Substitutions in an antibody Fv against immunity protein Imm1

The target is immunity protein Imm1 from Lentzea, possibly a single domain of it: MTNSLSVWYFRDVDDDDEPVAVYTAAALDALLDDVLANHQPHPTVVVADGRPTVGALGLPDHQLKFATDRESGTAALYLMDAQARRAWTTKSEPATATLWLDRDADVAFPSDSVVSLAQLREALHEFMRTAERPTCVQWQEFDVF

The starting Fv, numbered sequentially along each chain: VH: QVQLVQSGAEVKKPGSSVKVSCKASGGSVSKYVISWVRQAPGQGLEWMGWIFQKKDKTNYAQKFQGRVIITADESSNTAYMELNSLKSEDTAVYYCAKGLSKGNSISELWNALILDIWGQGTMVTVSS VL: DIVLTQTPLSLPVSLGDQASISCRSSQSHGESPLFFPLHWYLQKPGQSPKLLIYKVSFRISGVPDRFSGSGSGTDFTLKISRVEAEDLGVYFCSQPDLPDGATFGAGTKLELK

Modelled complex:
């Protein structure tokens, strides 16, 4: 059974803090196409809606982030799990593309975290189904929260 | 750019109350987590509580539970901190501060207690 | 509750010195402090605190690269490679508390000899 996702990304002139809800695989593909169609000044944030929250602010117990580069056809993913107190990025052979985890702090994804857009799409579909760290890509531990 | 401007200094008697205002400009106070932090003369910083008006949530440090009330008014774009039953040890500079706001994501909530913009401070003196 | 212990409480320096300020957290969550990142603030005389470094090592825009933060687990350090007059003031570390509060260290006063 496919879970729903809440997704934060830059859209048009409306910078509302409200997420886009994704209920189907087709909607996820359409959302990814929209992400790729527009410049993203920050990573896209993804939350699986069925997971618990923590603290008085109601923070999700996890956070998936991804960045893309349309020109090179590349992406990188980050996953934080507050219950495990662990974070990861994707793991790959080193690449020359620079993808940003935090543009304001000039924090880049590791050079060996770059995956294809096809791998990004497959990983997000798996995440929607399982709400767990996707197994279709390789991961490495990462200490930045 | 967001700025926070606080109300002026106050002199209070023990047992009374004080209400300090924190007016935001360059952004909506309701969209930020606004914290209140105080500093007694020559001392360090002490977190008191926060408000996130967009979700109608507040949280208070246990030390101040029952004496502090933090509110916000979206129409005036102003947050407030009221401290009741004042004692001489409540003499301090009171600051409002907003949580770090980066991008268009839930990351702002994880960063809610990273205080990037501070008000100028409000001196509250409690003396007989 | 988290207790943050800063050392030293006072750090006399000459301009151009290297300075090092420590912050130790009473709280550890196993082998990863990821959920409780540590932040650094500078309060110059007569001013409000200003965020300097967040999440251990990330400098806020406009903070010079002579400032660096490091650490893991319960032990964190702020270093200034060459102290300038504008760096004088009180440095506070800060860490979130699990029930959505925050704790500050007592401060380290960086001052001229």
């Amino acid at each position: 059974m496919t879970n729903s996702l809440s997704v934060w990304y830059f859209r048009d002139v409306d910078d509302d803090d409200e997420p886009v809800a994704v209920y189907t695989a087709a909607a996820l593909d359409a959302l990814l196409d929209d992400v790729l169609a527009n410049h993203q000044p920050h990573p896209t944030v993804v939350v699986a809606d069925g997971r618990p929250t923590v603290g008085a602010l109601g923070l999700p117990d996890h956070q998936l982030k991804f960045a893309t580069d349309r020109e090179s056809g590349t992406a990188a993913l980050y996953l934080m799990d507050a219950q495990a107190r662990r974070a990861w990025t994707t793991k790959s052979e080193p690449a020359t593309a620079t993808l940003w985890l935090d543009r304001d702090a000039d924090v880049a994804f590791p050079s060996d975290s770059v995956v294809s857009l096809a791998q990004l799409r497959e990983a997000l579909h798996e995440f929607m189904r399982t709400a767990e760290r996707p197994t279709c890509v390789q991961w490495q531990e990462f200490d930045v929260f | 750019q967001v700025q926070l401007v606080q109300s002026g200094a106050e002199v209070k008697k023990p047992g009374s109350s004080v209400k300090v205002s924190c007016k935001a400009s360059g952004g909506s106070v309701s969209k930020y987590v606004i914290s209140w932090v105080r500093q007694a003369p020559g001392q360090g910083l002490e977190w008191m509580g926060w408000i996130f008006q967009k979700k109608d949530k507040t949280n208070y440090a246990q030390k101040f539970q029952g004496r502090v009330i933090i509110t916000a008014d979206e129409s005036s774009n102003t947050a407030y901190m009221e401290l009741n039953s004042l004692k001489s040890e409540d003499t301090a500079v009171y600051y409002c501060a907003k949580g770090l706001s980066k991008g268009n994501s839930i990351s702002e909530l994880w960063n809610a207690l990273i205080l990037d913009i501070w008000g100028q401070g409000t001196m509250v003196t409690v003396s007989s | 509750d988290i207790v943050l212990t800063q050392t030293p409480l006072s750090l006399p320096v000459s301009l151009g010195d290297q300075a090092s300020i420590s912050c130790r957290s009473s709280q550890s969550h196993g082998e990863s402090p990821l959920f409780f990142p540590l932040h650094w603030y500078l309060q110059k005389p007569g001013q409000s605190p200003k965020l300097l470094i967040y999440k251990v090592s990330f400098r806020i825009s406009g903070v010079p690269d002579r400032f660096s933060g490091s650490g893991s687990g319960t032990d964190f350090t702020l270093k200034i490679s060459r102290v300038e007059a504008e760096d004088l003031g009180v440095y506070f570390c800060s860490q979130p508390d699990l029930p959505d509060g925050a704790t500050f260290g007592a401060g380290t006063k960086l001052e001229l000899k």

Every structure and outcome here is a computed prediction, with nothing measured in the lab.

Round 1. VH Val33Asn in CDR-H1 is paired with VL Asp100Leu in CDR-L3. The valine grazes target Leu57, while the aspartate lies against target Gly55 and Ala56 and hydrogen bonds to the Ala56 backbone. Predicted binding is far weaker, so the starting Fv remains the working design. Neither new residue holds a contact, and the binder shifts. Leucine's side chain cannot hydrogen bond, a plausible cause, though either substitution could be responsible.

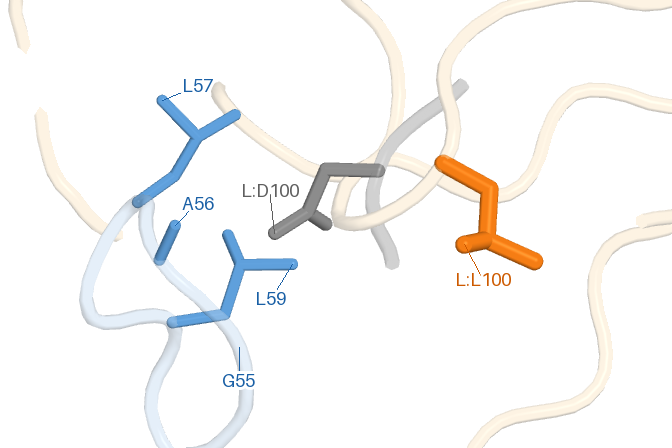
VL Asp100Leu beside target Gly55, Ala56, Leu57 and Leu59, with the old side chain gray, the new one orange and target residues blue. Here and below, any dashes link polar atoms that lie close in one sampled model; the discussion ignores those that don't recur across predictions.

Round 2. VH Asn104Tyr in CDR-H3 comes with VL Phe58Ile in CDR-L2. The asparagine touches target Tyr9, and the phenylalanine covers target Ala105, Val107 and Val144. The pair comes out ahead in the prediction and enters the working design. The tyrosine rests against target Trp8, Tyr9, Phe10 and His42 and hydrogen bonds to the Phe10 backbone, while the isoleucine only brushes its neighbors. Better filling of this aromatic patch probably explains the gain, although neither substitution is tested alone.

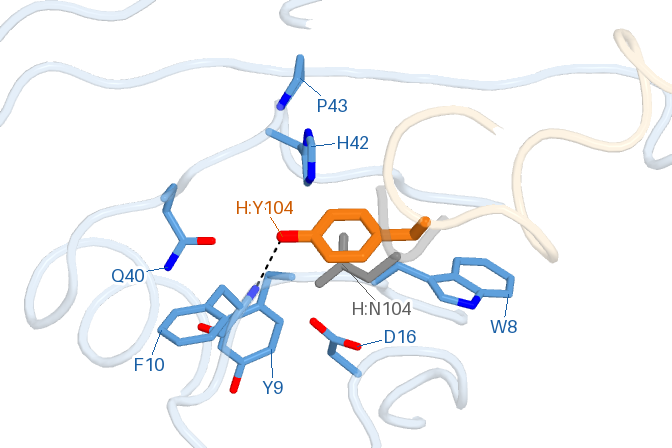
VH Asn104Tyr among target Trp8, Tyr9, Phe10 and His42.

Round 3. The substitutions are VH Glu108Arg in CDR-H3, VL Ile60Phe in CDR-L2 and VL Pro99Lys in CDR-L3. The glutamate forms a salt bridge with target Lys65, the isoleucine has no lasting contact, and the proline sits against target Val54. The modelled interface improves, and all three are kept. The arginine pairs with target Asp17, the lysine skims target Ala56, and the phenylalanine makes no stable contact. Elsewhere, VH Lys57 gains a hydrogen bond to the backbone of target Leu57. The benefit could come from such indirect adjustments and cannot be assigned to one substitution.

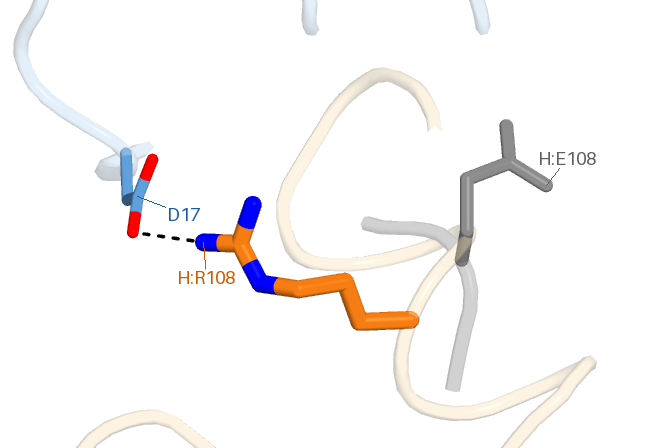
VH Glu108Arg near target Asp17, with the old binder laid onto the new pose.

Round 4. CDR-L1 takes VL Glu31Leu, Leu34Val and Phe35Val. The glutamate lightly touches target Arg85, the leucine grazes target Leu59, Met80 and Val144, and the phenylalanine lies on target Arg85, Arg86 and Val144. Predicted binding is about the same, and the working design stands. The new leucine settles against target Arg85, but both valines lose touch with the target. Either these contacts matter little or the gain offsets the losses.

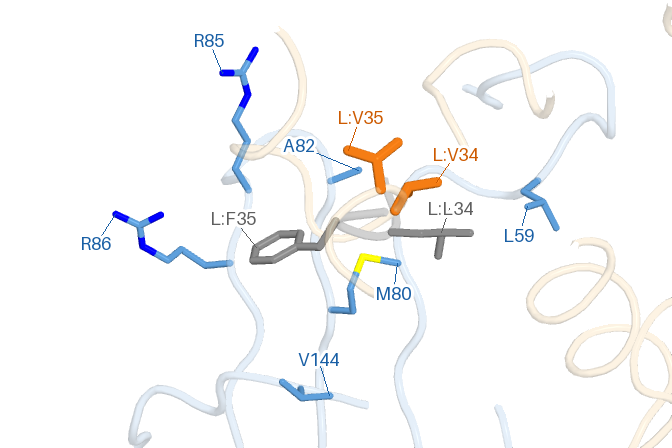
VL Leu34Val and Phe35Val near target Leu59, Met80, Arg85, Arg86 and Val144.

Round 5. VL Lys55Val replaces a CDR-L2 lysine that rests against target Phe145. The result is far inferior by the score and is dropped. Valine still touches that residue, but the binder moves, and VH Lys57, Lys102 and Ser105 lose polar contacts. Phe145 ends the target sequence shown, so the lysine's reach and positive charge may suit the terminal carboxylate.

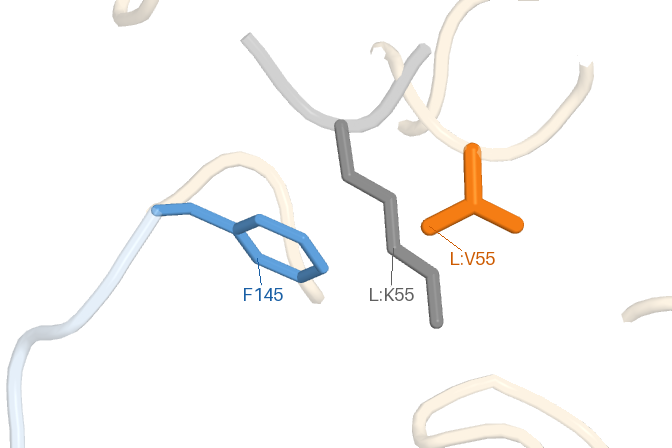
VL Lys55Val next to target Phe145.

Round 6. VH Trp110Ser changes a CDR-H3 residue packed against target Leu59, Gln63 and Met80. The modelled interface deteriorates sharply, so the tryptophan stays. Serine barely reaches target Leu59, the pose changes, and VH Tyr104 comes away from target Tyr9. The large ring probably anchors the loop on a mostly nonpolar surface that serine cannot cover.

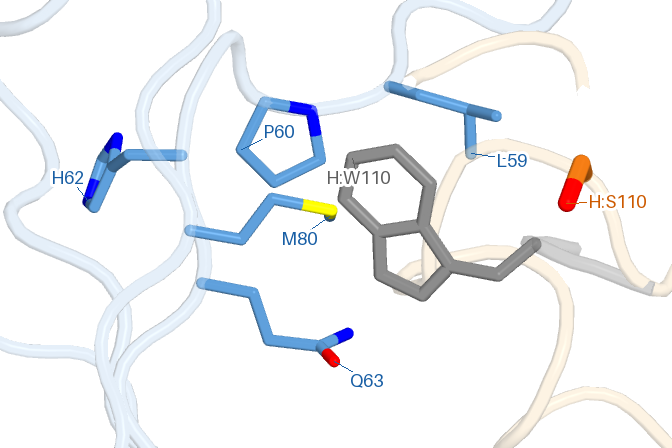
VH Trp110Ser with target Leu59, Gln63 and Met80.

Round 7. VL Phe35Met is combined with the framework substitution VL Tyr54His. The phenylalanine contacts target Arg85, Arg86 and Val144, and the tyrosine brushes target Ala105. This pair falls behind in the prediction and is discarded. Methionine lies on target Phe145 instead, histidine keeps the light contact, and VH Lys102 loses its salt bridge to target Asp102. Since round 4 tolerates losing the phenylalanine, the histidine or the lost bridge may matter more, but neither is isolated.

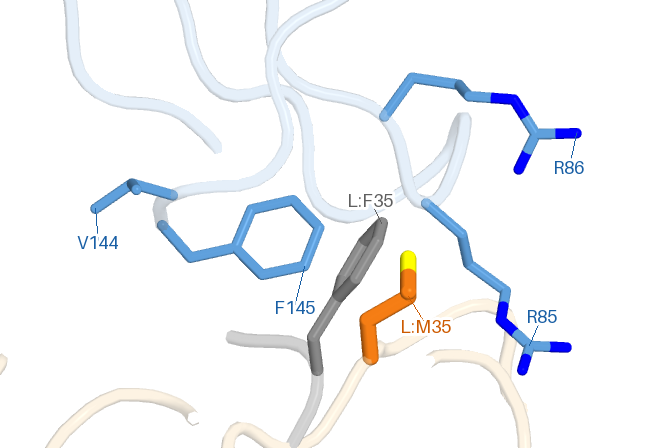
VL Phe35Met near target Arg85, Arg86, Val144 and Phe145.

Round 8. VH Leu109Ile in CDR-H3 accompanies VL Ser32Ile in CDR-L1. The leucine leans on target Leu59, and the serine has no consistent partner. Predicted binding is weaker, and neither is kept. VH Ile109 reaches target Leu57 as well as Leu59, and VL Ile32 stays unengaged. However, VH Lys57 loses its backbone hydrogen bond, and VL Phe35 leaves target Arg85 and Val144. Branching close to the backbone may disturb either loop.

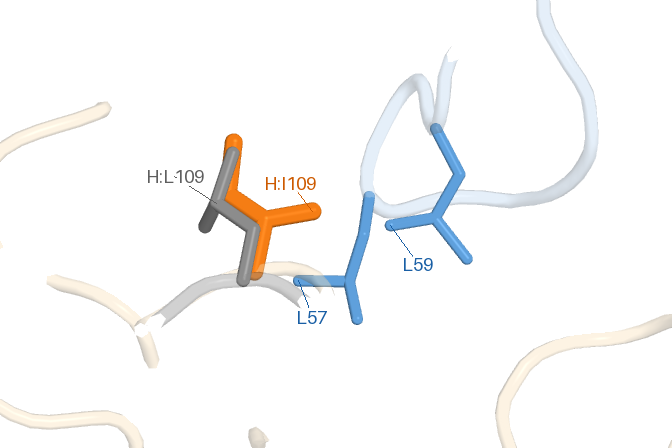
VH Leu109Ile beside target Leu57 and Leu59.

Round 9. VH Ser105Arg alters a CDR-H3 serine that hydrogen bonds to target Trp8 and the backbone of target Asp17. The variant comes out far behind in the prediction and is set aside. Arginine contacts target Trp8 and Asp16 and finds new backbone hydrogen bonds, but VH Lys54, Lys57 and Lys102 all lose polar contacts. Although acidic residues are close by, the spot seems to suit a small side chain, with extra bulk disrupting contacts farther away.

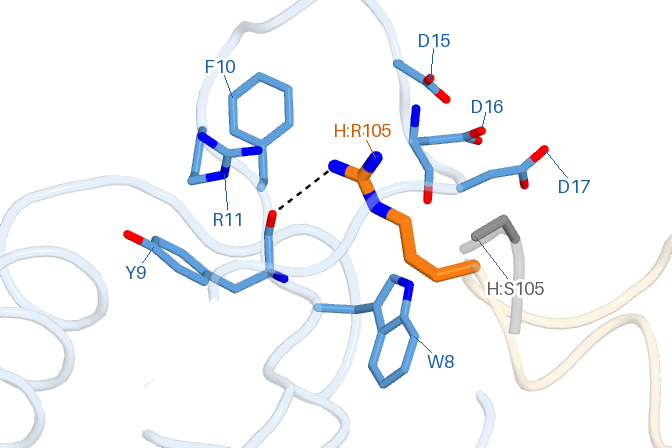
VH Ser105Arg among target Trp8, Tyr9, Asp16 and Asp17.

Round 10. VH Ser107Asp replaces a CDR-H3 serine with no regular target contact. It is superior by the score and joins the working design. The aspartate forms a salt bridge with target Lys65, the partner VH position 108 gave up in round 3. As this is the only substitution, it earns the credit, most likely through that charge pairing.

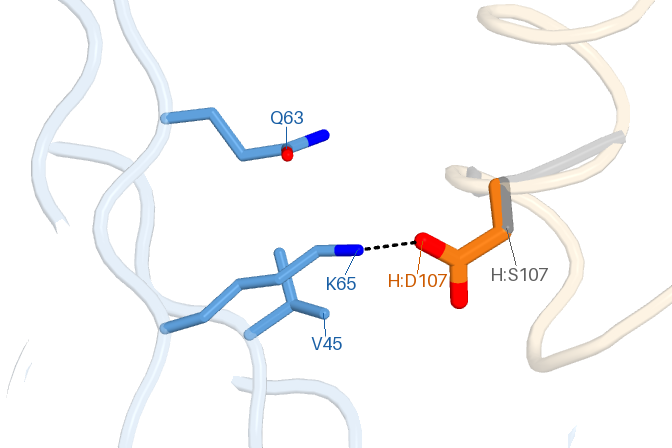
VH Ser107Asp with target Val45, Gln63 and Lys65.

Round 11. VH Tyr104Leu and VH Arg108Tyr are tried together. The tyrosine occupies the target's aromatic patch and bonds to its Phe10 backbone, while the arginine pairs with target Asp17. The prediction is essentially level, and the working design is unchanged. Leucine keeps target Trp8, Tyr9 and His42 but loses Phe10, and the new tyrosine finds no steady partner. Nonpolar bulk at VH position 104 thus appears more important than the hydrogen bond.

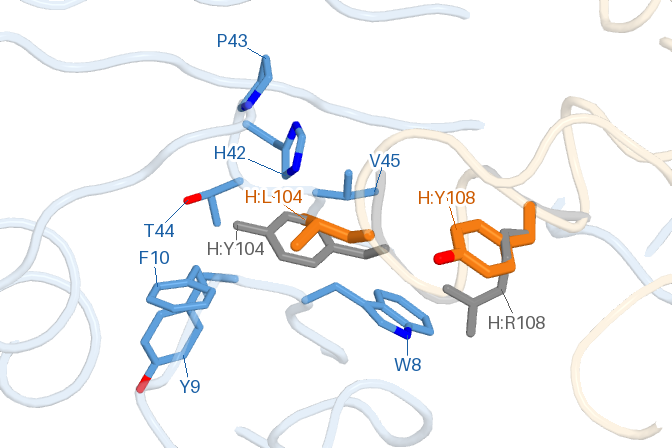
VH Tyr104Leu and Arg108Tyr, shown with target Trp8, Tyr9, Phe10 and His42.

Round 12. VH Val33Pro is paired with VH Lys57Asn in CDR-H2. The valine grazes target Leu57, and the lysine hydrogen bonds to that residue's backbone. Predicted binding is much weaker, so both are rejected. Asparagine preserves the bond, but proline loses contact and the binder shifts, with VH Trp50 and VL Asp100 giving up contacts to target Ala56. Round 1 also replaces this valine and shifts the pose, so it may support the surrounding loops, though both rounds include another substitution.

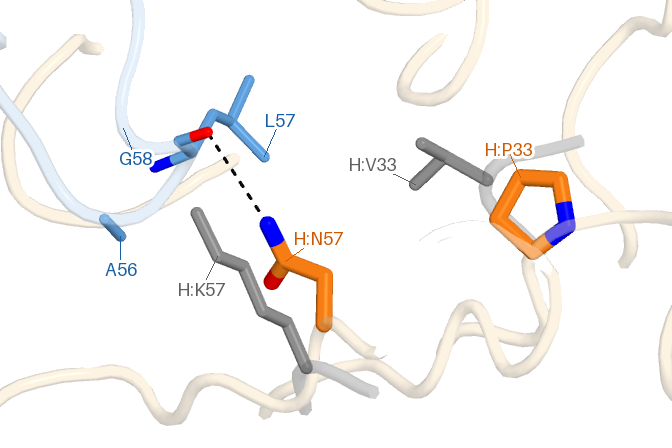
VH Lys57Asn and Val33Pro near target Ala56, Leu57 and Gly58.

Round 13. VH Ile106Phe enlarges a CDR-H3 residue nestled against target Trp8, Val45 and Pro60. The modelled interface is about as good as before, and isoleucine is retained. Phenylalanine keeps those neighbors and adds target Val47 and Gln63. Isoleucine presumably already buries enough of this hydrophobic surface.

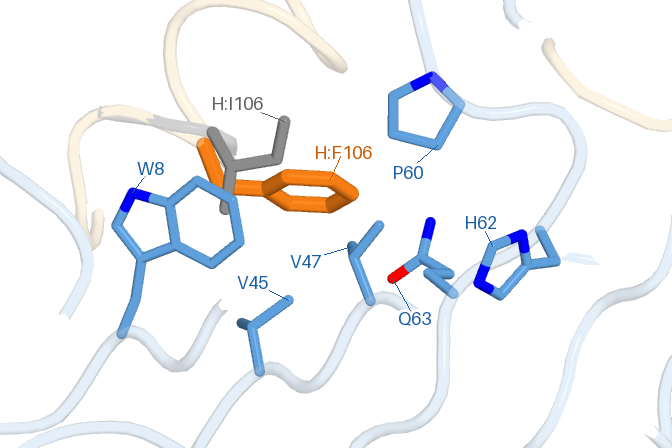
VH Ile106Phe among target Trp8, Val45, Val47, Pro60 and Gln63.

Round 14. VH Arg108Gln replaces the arginine paired with target Asp17. Predicted binding hardly changes, and the working design stays. Glutamine makes no lasting contact. Together with round 11, this suggests the salt bridge is dispensable, and that any benefit here in round 3 may have come from removing a glutamate near acidic target residues.

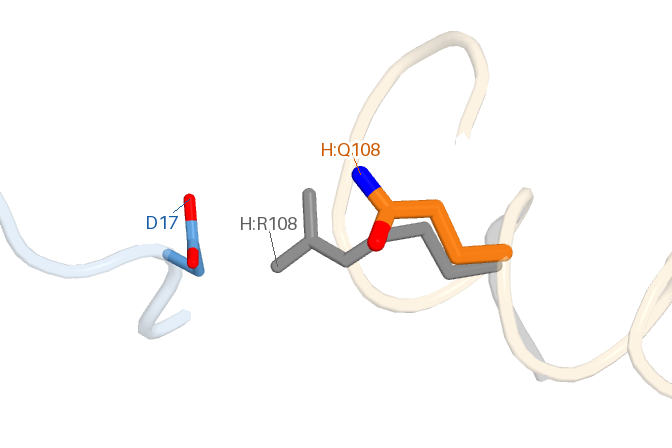
VH Arg108Gln near target Asp17.

The best design overall comes from round 10 and carries VH Asn104Tyr, Ser107Asp and Glu108Arg with VL Phe58Ile, Ile60Phe and Pro99Lys. It is far ahead of the start in the prediction, with a confidently modelled interface: VH: QVQLVQSGAEVKKPGSSVKVSCKASGGSVSKYVISWVRQAPGQGLEWMGWIFQKKDKTNYAQKFQGRVIITADESSNTAYMELNSLKSEDTAVYYCAKGLSKGYSIDRLWNALILDIWGQGTMVTVSS VL: DIVLTQTPLSLPVSLGDQASISCRSSQSHGESPLFFPLHWYLQKPGQSPKLLIYKVSIRFSGVPDRFSGSGSGTDFTLKISRVEAEDLGVYFCSQPDLKDGATFGAGTKLELK

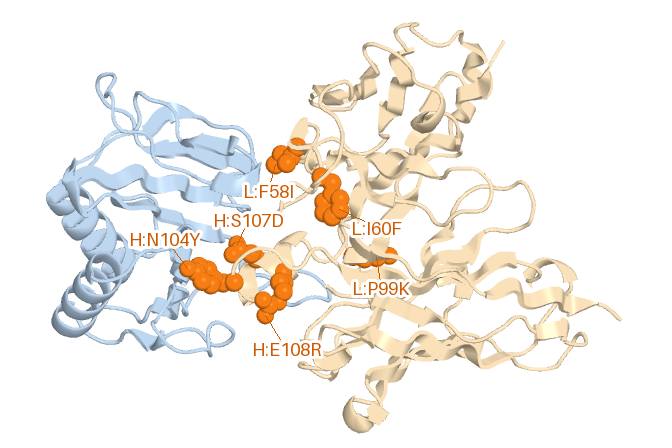
The whole final complex, with the target pale blue, the binder pale orange and side chains that differ from the start as orange spheres.

The predictions favor an interface built around CDR-H3: a large ring at VH 110 against target Leu59 and Met80, a small hydrogen-bonding residue at VH 105, and an acid at VH 107 facing target Lys65. Tyrosine or apparently leucine at VH 104, and isoleucine or phenylalanine at VH 106, suit the surface around target Trp8, while VH 108 is permissive. Outside that loop, they favor lysine at VL 55 by target Phe145 and, less certainly, VH Val33 and VL Asp100 at the target's Gly55 to Leu57 loop. Avoid shrinking VH Trp110, crowding VH 105 or putting a short nonpolar residue at VL 55, and be wary of added contacts that displace existing ones.